Design review of an antibody Fv against a Deinococcus DinB-like protein

The starting design is an antibody Fv that sits across a helix, the loop that follows it and a nearby strand of a DinB-like domain-containing protein from Deinococcus. All structures and effects on binding described here come from computation, with no experiment behind them.

Target sequence: MTPRISELCALLQEANFDPWESVSSVLHLTGPRAERLKAHILETKQNDWKLIGSVVQVPLPPADLASMLEYELQVLRNLEDSSLDLPLQYCDREMTVAGMIRLSARHSVWHAGQMALKHLD

Starting design: VH: QVQLVQSGAEVKKPGASVKVSCKASGYTFTRYHLNWVRQATGQGLEWMGGMEPKTGKTGYAQKFQGRVTMTTNTAISTAYMELSSLRSEDTAVYYCVRGLLYGPGSSSSNSSSPWGQGTLVTVSS VL: QSVLTQPPSASGTPGQRVTISCSGSSSNIGAYYVSWYQQLPGTAPKLLIYSDDDRPSGVPDRFSGSKSGTSASLAIGGLQSEDEADYYCAAADNNNKKSVVFGGGTRLTVL

Predicted structure:
């Protein structure tokens, strides 16, 4: 595992699985709003990895969020370092595979924060 | 422009070897995998193997294991496929392909999954 | 025999919709995205569909891909004479026997 892959895996491990302020830290929350936000996080990650999969060979993403968080790390560990620099078109801008992974992580933590904030009033 | 230009047609005797070249231009050669696919006359497409130019790592289809060698010269952006112990059933058009199975990446890029023009290898006695 | 199964031929008349099937297994179509290639007579194959249902720039929207389970389908609407070609499905395969697998090809005739 190259230094670039290792650093990105550490970032994603924290975003997905850290005990605090991660996606997994809010998976236990229930209710209509929590389930809607979890579904949104899942759908967004599925779309992100489909876009990555258009330029890199990756297996199909799973259908549930808990599995999706594991899938991302398993796939990232096995990516070629050169794959991280492949260009993607995301909305109206070009970014790299690495940039897409970073954006997906930040976006999911943003929504995890929305879920946690509701419980604080 | 992204281009893959292959070496010319070859006629070989059974038992000989052939080495087909594929010169790449218009992109960073080491960023993408290259694949070799062949097609016998009137037949379908058959994947032979692929390689990572940056690392030299190869993966060959089981059918060709032991007979095929894929190499590159990154200094001149050129890939090579060598097939040994040729038989009449090896008569085919041989293609190099960048990013087999993959889409174009970015809409600002006009690169897709480009194929070389093909190299006819005829094996006859 | 090809790992992915396609009908050997298909036909239609101009303006019709034609569908070409591609049948695989859990080790290929069930685990990985499907691509489709068009091969006009005497030319190299050209990518038509990637990621199951996405089209590269320059491919008309009358070409569409879909997948259900371990089967994929290419649909060609508004059939035109220039669509007469051979069509191949392809996917990665997680069996050690092959890493990229193709269908046997479907020869489409426009009557």
């Amino acid at each position: 595992m190259t230094p670039r892959i290792s650093e990105l895996c550490a970032l994603l491990q924290e975003a997905n699985f850290d005990p605090w302020e991660s996606v997994s830290s809010v998976l236990h929350l229930t209710g209509p709003r929590a389930e809607r936000l979890k579904a949104h996080i899942l759908e967004t990650k599925q779309n992100d990895w489909k876009l990555i999969g258009s330029v890199v060979q990756v297996p199909l993403p799973p259908a549930d969020l808990a599995s999706m968080l594991e899938y991302e790390l398993q796939v990232l560990r096995n990516l070629e370092d050169s794959s991280l620099d492949l260009p993607l078109q995301y909305c109206d801008r070009e970014m790299t595979v690495a940039g897409m992974i970073r954006l997906s992580a930040r976006h999911s933590v943003w929504h995890a924060g929305q879920m946690a904030l509701k419980h604080l009033d | 422009q992204v281009q893959l230009v292959q070496s010319g047609a070859e006629v070989k005797k059974p038992g000989a070897s052939v080495k087909v070249s594929c010169k790449a231009s218009g992109y960073t050669f080491t960023r993408y995998h290259l694949n070799w696919v062949r097609q016998a006359t009137g037949q379908g497409l058959e994947w032979m193997g692929g390689m990572e130019p940056k690392t030299g790592k190869t993966g060959y289809a089981q059918k060709f294991q032991g007979r095929v060698t894929m190499t590159t010269n990154t200094a001149i952006s050129t890939a090579y496929m060598e097939l040994s112990s040729l038989r009449s059933e090896d008569t085919a058009v041989y293609y190099c392909v960048r990013g087999l199975l993959y889409g174009p990446g970015s809409s600002s890029s006009n690169s897709s999954s480009p194929w070389g023009q093909g190299t006819l290898v005829t094996v006859s006695s | 025999q090809s790992v992915l199964t396609q009908p050997p031929s298909a036909s239609g008349t101009p303006g019709q919709r034609v569908t070409i099937s591609c049948s695989g297994s859990s080790s290929n179509i069930g685990a990985y995205y499907v691509s489709w290639y068009q091969q006009l007579p005497g030319t190299a194959p050209k990518l038509l569909i990637y990621s199951d249902d996405d089209r590269p720039s320059g491919v008309p929207d009358r070409f569409s891909g879909s997948k259900s389970g371990t089967s994929a389908s290419l649909a060609i609407g508004g059939l035109q004479s220039e669509d007469e070609a051979d069509y191949y499905c392809a996917a990665a395969d997680n069996n050690n026997k092959k890493s990229v697998v193709f269908g046997g090809g479907t020869r489409l005739t426009v009557l």

Numbering is sequential along each chain. Binder residues are marked VH or VL, and unmarked residues belong to the target.

CDR-H3 reaches from the end of the helix to the strands. VH Tyr102 lies along Val55, Val56 and Gln57, VH Gly103 makes a backbone hydrogen bond with Ser54, and VH Ser106 meets Pro87, Gln89 and Glu94. Nearby, VH Arg31 bonds to the backbone of Asp85, while VH Glu52 sits close to the like-charged Glu80.

The light chain covers the helix and loop. VL Tyr32 rests on Val58 and Pro59, VL Tyr33 on Lys50 and Leu60, and VL Tyr50 on Ser54. VL Ala31 pairs its backbone with that of Leu60, and VL Asp53 forms a salt bridge with Lys50. Each step is made from, and compared with, the baseline, meaning the best design so far.

Step 1. VL Tyr50Asn replaces a framework ring that rests against Ser54 with a short amide. Predicted affinity decreases sharply, and the starting design remains the baseline. The variant cannot be placed reliably on the target, so its contacts are unknown. Asparagine may simply be too short to reach the helix.

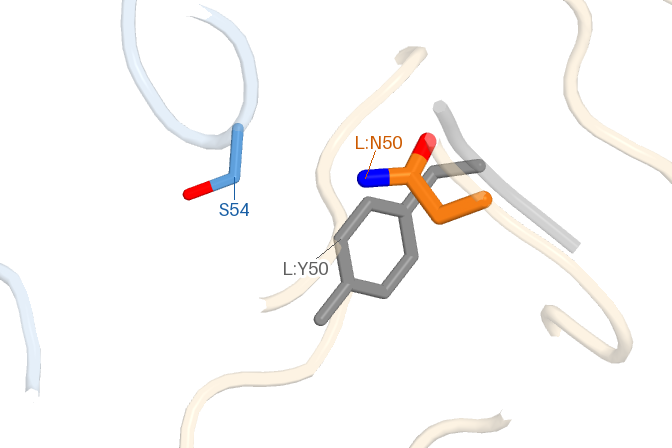
VL Tyr50Asn beside Ser54, with the old side chain in gray, the new one in orange and the target in blue. These views use one predicted model apiece and draw its polar contacts as dashes; the text follows the consensus of the predictions, so the two can differ.

Step 2. VH Gly105Leu adds a branched side chain at a CDR-H3 position that only grazes Val55, Pro87, Leu88 and Gln89. The substitution is expected to reduce affinity and is dropped. No dependable pose emerges. There may be too little room for leucine, or the loop may need the backbone freedom of glycine.

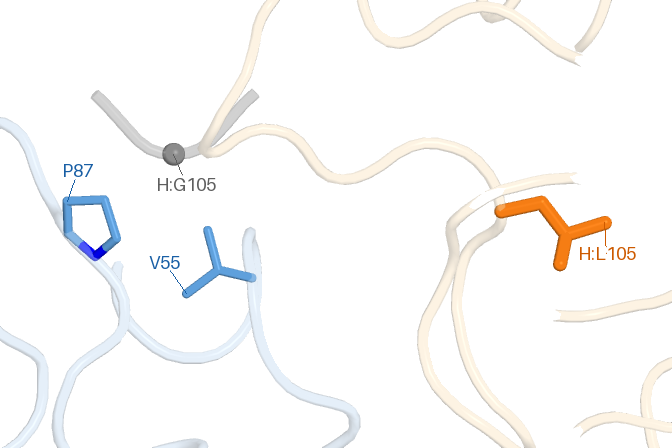
VH Gly105Leu near Val55 and Pro87, with the variant overlaid on the earlier pose.

Step 3. VH Tyr102Gln exchanges a ring for a flexible amide. The tyrosine lies against Val55, Val56 and Gln57 and hydrogen bonds to the Gln57 backbone. The change is predicted to stabilize the complex greatly, and it enters the baseline. Glutamine contacts Ser54 and Val55 and bonds to the backbones of Val55 and Val56. Helix ends often leave backbone groups unpaired, and an amide probably suits them better than a bulky ring does.

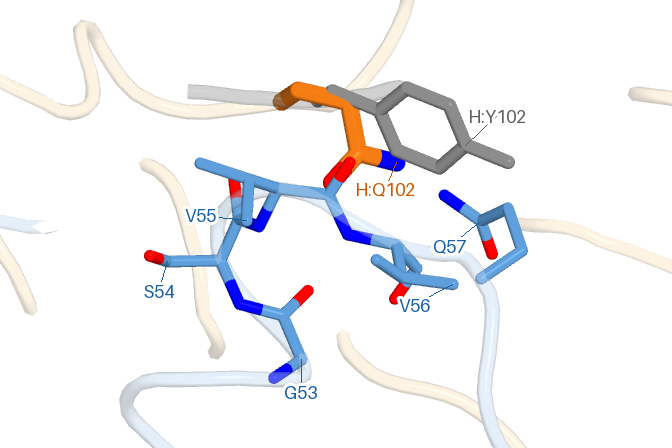
VH Tyr102Gln with the target stretch from Gly53 to Gln57.

Step 4. VH Lys54Trp puts a large aromatic group in CDR-H2, where lysine has only a faint contact with Ser82. Predicted affinity decreases, so the lysine stays. Tryptophan hydrogen bonds to Ser82 and leans on Leu86, but the pose shifts. VH Leu100 gains Val56, while VH Tyr32 leaves Leu86 and VH Gln102 loses its packing and hydrogen bond with Val55. Accommodating the ring may cost more than its contacts return.

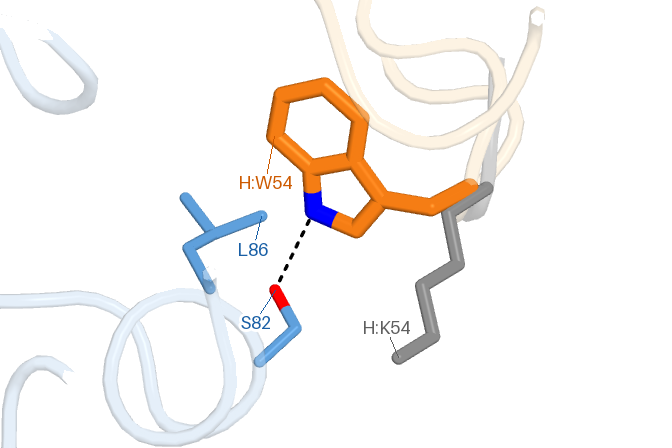
VH Lys54Trp near Ser82 and Leu86, with the previous binder overlaid on the new pose.

Step 5. VL Tyr50Thr trades the ring against Ser54 for a small side chain that also carries a hydroxyl. This is predicted to destabilize the complex severely and is not kept. Threonine makes no lasting contact with the target. VH Gln102 also loses its bond to Val55, and VH Ser106 comes away from Pro87 and Glu94. The tyrosine's bulk therefore seems to help seat both chains.

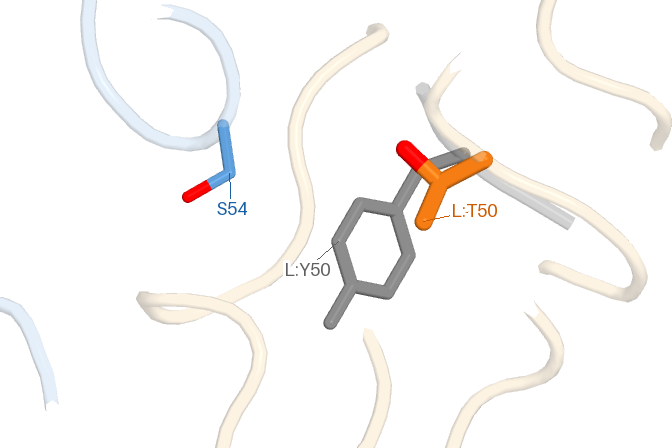
VL Tyr50Thr beside Ser54.

Step 6. VL Tyr33Glu and VL Tyr50Gln together replace the ring on Lys50 and Leu60 and the ring on Ser54. The pair is expected to reduce affinity greatly, leaving the baseline unchanged. The model gives no trustworthy arrangement of the complex. Loss of aromatic surface is a plausible cause, although the cost cannot be divided between the substitutions.

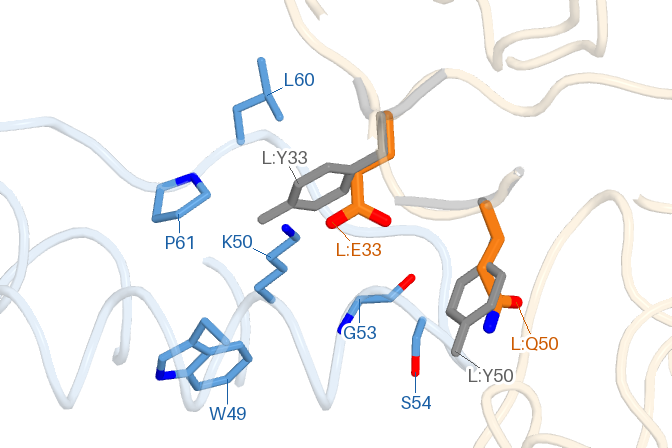
VL Tyr33Glu and VL Tyr50Gln overlaid on the earlier pose, with Trp49, Lys50, Gly53, Ser54, Leu60 and Pro61.

Step 7. VH Leu100Tyr enlarges a CDR-H3 residue that just brushes Gln57. Predicted affinity increases, and the variant becomes the baseline. Tyrosine spreads over Ser54, Val55, Val56 and Gln57. VH Pro104 now meets Ser54, and VH Ser107 meets Pro87 and Leu88. In exchange, VH Tyr32 gives up Leu86 and VH Gln102 its contacts with Val55. The longer ring probably fills space that leucine leaves open, outweighing those losses.

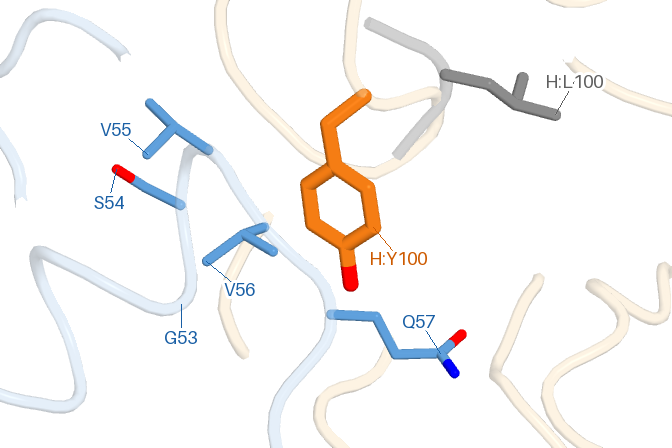
VH Leu100Tyr along Gly53 to Gln57, with the previous binder overlaid on the new pose.

Step 8. VH Ser107Lys places a long, charged side chain where serine sits against Pro87 and Leu88. It is predicted to destabilize the complex, and serine is retained. Lysine only skims Leu51 and Gln89. VH His33 picks up Leu86, but VH Pro104 parts from Ser54. A compact residue appears to fit this largely nonpolar piece of strand more easily.

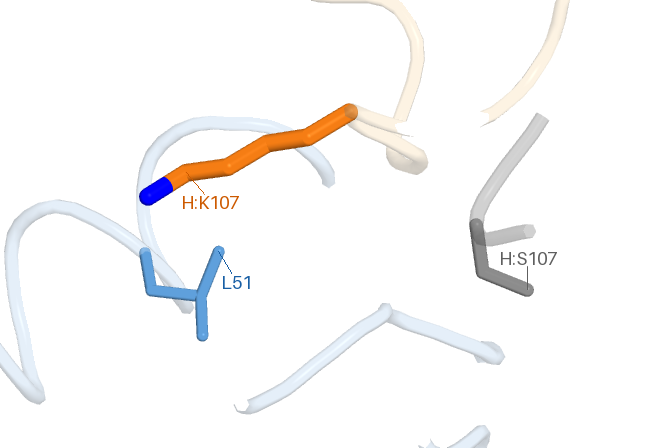
VH Ser107Lys near Leu51, with the previous binder overlaid on the new pose.

Step 9. VH Tyr32Phe removes the hydroxyl from a ring touching Pro87, while VL Tyr32Gln replaces a ring lying along Gln57, Val58 and Pro59. Together they are expected to reduce affinity, and neither is carried forward. Phenylalanine keeps Pro87, whereas glutamine makes only glancing contact from Gln57 to Leu60. VH Ser107 loses Pro87 and Leu88, and VL Tyr33 loses Pro61. The contacts suggest a problem on the light chain, but neither substitution is tested alone.

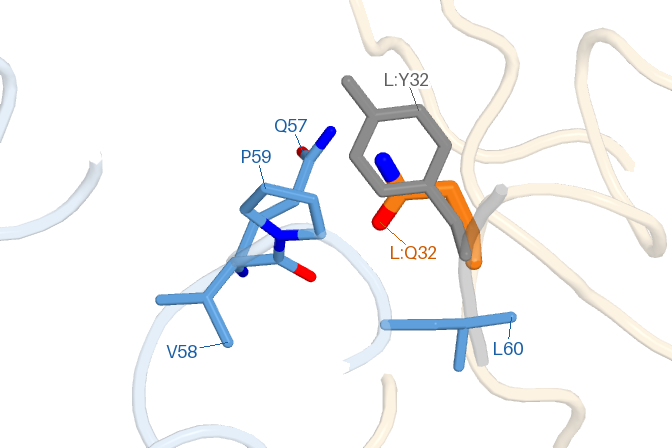
VL Tyr32Gln with Gln57, Val58, Pro59 and Leu60.

Step 10. VH Tyr100Val shortens the side chain that covers Ser54 through Gln57. Predicted affinity decreases, and the baseline keeps its tyrosine. Valine reaches only Val55. VH Lys57 gains Glu80, but VH Pro104 loses Ser54 and VH Ser107 loses Pro87 and Leu88. With both leucine and valine faring worse than tyrosine, this position seems to need reach and breadth beyond simple hydrophobicity.

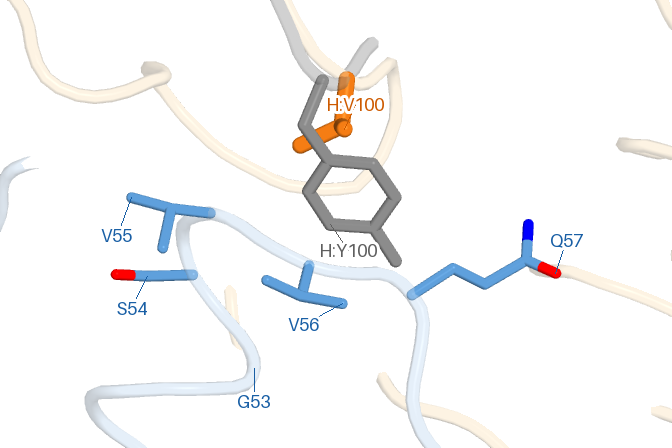
VH Tyr100Val with the target stretch from Gly53 to Gln57.

Step 11. VL Tyr33Met puts a flexible nonpolar chain in place of the ring spanning Lys50, Leu60 and Pro61. A large decrease in predicted affinity follows, and the substitution is discarded. Methionine retains only Lys50. VH Tyr100 and VH Pro104 both leave Ser54, and VH Ser107 leaves Pro87. New contacts do not make up the difference: VH His33 touches Leu86, VH Gly103 bonds with Ser54, and VL Lys98 forms a salt bridge with Glu80. The flat ring likely matters because it bridges helix and loop.

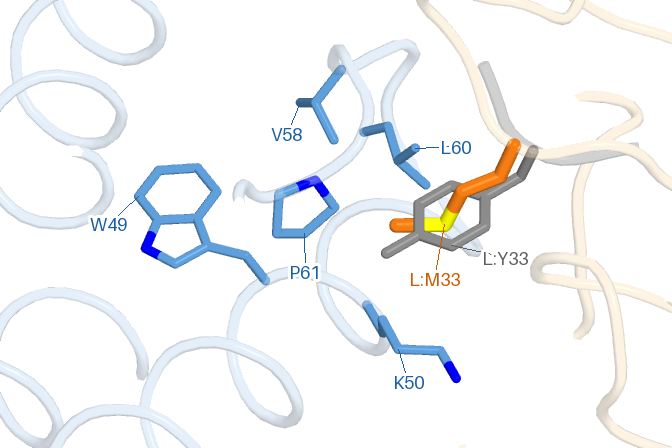
VL Tyr33Met among Trp49, Lys50, Val58, Leu60 and Pro61.

Step 12. VL Tyr50Gln replaces the ring on Ser54, and VL Asp52Val removes a charge at the fringe of Leu60. The combination is predicted to destabilize the complex strongly, so the baseline stands. The variant has no well-defined placement. Its result matches the other replacements of VL Tyr50, though the valine's own effect is unknown.

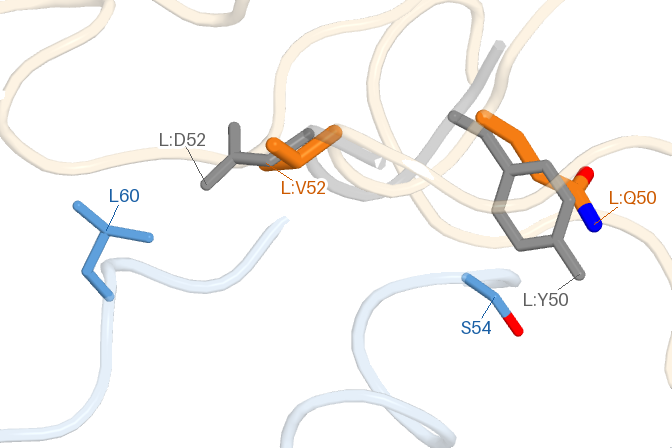
VL Tyr50Gln and VL Asp52Val overlaid on the earlier pose, with Ser54 and Leu60.

Step 13. VL Ser51Thr and VL Asp53Asn alter CDR-L2 around Lys50, which the serine touches and the aspartate holds in a salt bridge. The pair is expected to enhance affinity, and both join the baseline. Threonine keeps Lys50 and also reaches Ser54, while asparagine hydrogen bonds to Lys50. The added methyl may improve the fit against the helix, and a neutral amide may be cheaper to bury than a carboxylate. Neither can be credited separately.

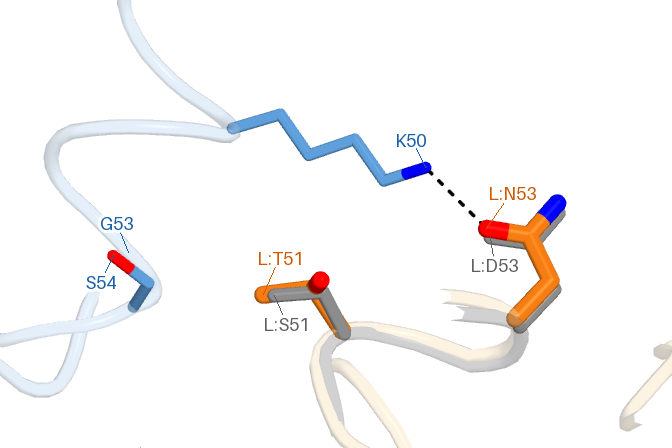
VL Ser51Thr and VL Asp53Asn with Lys50, Gly53 and Ser54.

Step 14. VH Ser107His enlarges a residue against Pro87, Leu88 and Gln89, and VL Tyr32Glu puts an acid in place of the ring on Gln57, Val58 and Pro59. Predicted affinity decreases steeply, and both are rejected. Histidine bonds to Ser54 and keeps Gln89, but glutamate hardly engages the loop. VL Tyr33 loses Pro61, while VL Lys98 gains packing against Gln57. The echo of step 9 suggests that VL Tyr32 supports its neighbor, although crowding by histidine could also contribute.

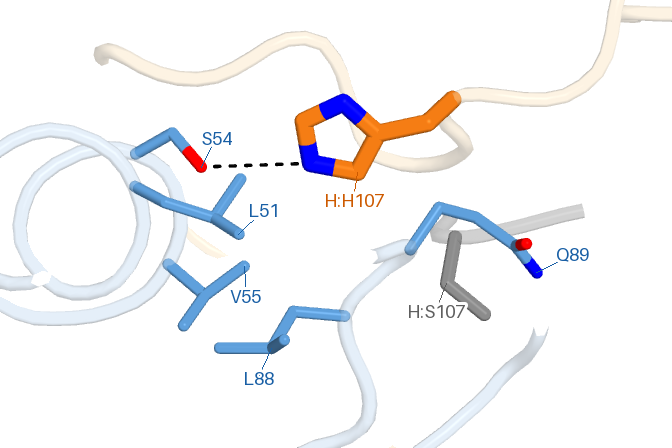
VH Ser107His with Leu51, Ser54, Val55, Leu88 and Gln89, showing the previous binder overlaid on the new pose.

Step 15. VL Tyr33His offers a smaller, more polar ring at the site touching Lys50, Leu60 and Pro61. It is expected to reduce affinity substantially, and tyrosine remains. Histidine contacts Gly53 and Leu60 but misses Lys50 and Pro61, and VH Tyr100 slips off Ser54. VH His33 gains Leu86 and VH Glu52 moves clear of Glu80, without offsetting the loss. Like methionine, histidine seems unable to cover the whole patch.

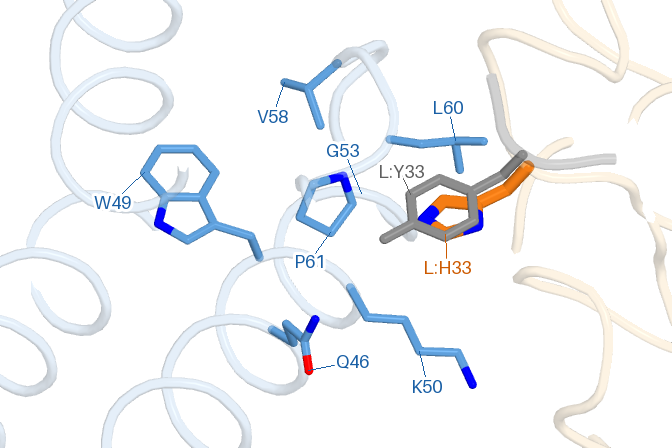
VL Tyr33His among Gln46, Trp49, Lys50, Gly53, Val58, Leu60 and Pro61.

Step 16. VH Lys57Arg changes a residue that lies against Glu80 and forms a salt bridge with it, while VL Thr51Arg changes one touching Lys50 and Ser54. The two are predicted to destabilize the complex greatly and are not adopted. No reliable pose is available to explain why. A long cation beside Lys50 could bring crowding and repulsion, but its effect is not isolated.

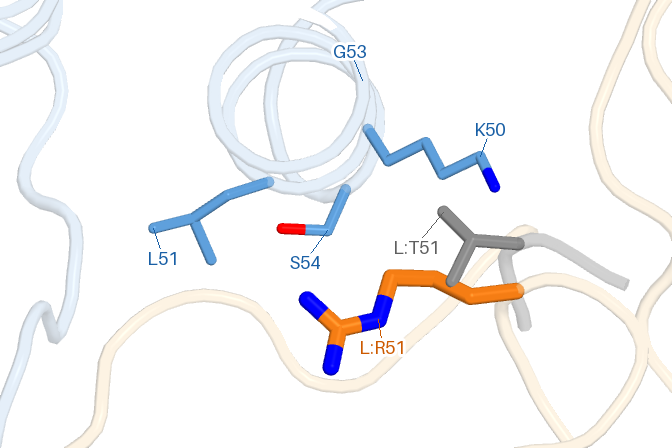
VL Thr51Arg with Lys50, Leu51, Gly53 and Ser54.

The best design is the baseline from step 13, carrying VH Leu100Tyr, VH Tyr102Gln, VL Ser51Thr and VL Asp53Asn. Its predicted affinity is far higher than that of the starting design, and its interface is modelled with confidence.

Final design: VH: QVQLVQSGAEVKKPGASVKVSCKASGYTFTRYHLNWVRQATGQGLEWMGGMEPKTGKTGYAQKFQGRVTMTTNTAISTAYMELSSLRSEDTAVYYCVRGYLQGPGSSSSNSSSPWGQGTLVTVSS VL: QSVLTQPPSASGTPGQRVTISCSGSSSNIGAYYVSWYQQLPGTAPKLLIYTDNDRPSGVPDRFSGSKSGTSASLAIGGLQSEDEADYYCAAADNNNKKSVVFGGGTRLTVL

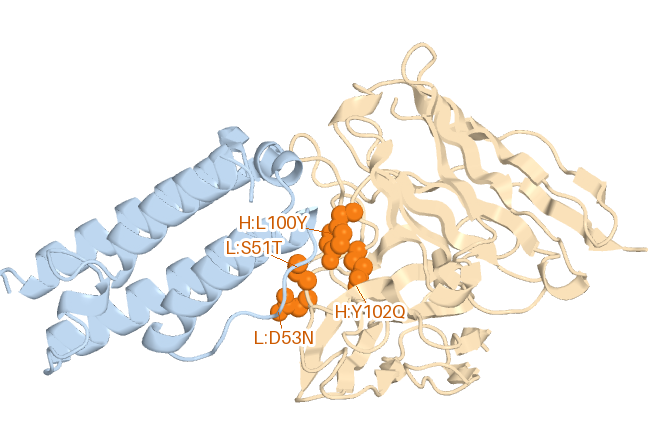
The whole final complex, with the target in pale blue, the binder in pale orange and the side chains that differ from the start as orange spheres.

The predictions favor broad aromatic coverage of the target from Lys50 to Pro61. VL Tyr33 bridges helix and loop, the framework residue VL Tyr50 rests on Ser54, and VH Tyr100 spans Ser54 through Gln57. Single substitutions support tyrosine at each of these sites. VL Tyr32 appears to serve similarly along Gln57 to Pro59, though that evidence comes only from paired changes.

Around these rings, the predictions prefer modest, neutral polar side chains. Glutamine at VH 102 gives a large predicted gain at the helix end, although it is not among the main contacts in the final model. VL Thr51 and VL Asn53 are favored as a pair beside Lys50, whose salt bridge now comes from VL Asp54. Facing the strand from Pro87 to Gln89, the small VH Gly105 and VH Ser107 are preferred. At the edge, VH Lys57 pairs with Glu80, and the nearby like charge of VH Glu52 remains untested.

On this evidence, the changes to avoid are replacing the central tyrosines with smaller or more flexible residues, adding bulk at VH 54, 105 or 107, and possibly placing a large cation beside Lys50. New peripheral contacts, even a salt bridge, are not predicted to make up for lost coverage of the helix and loop.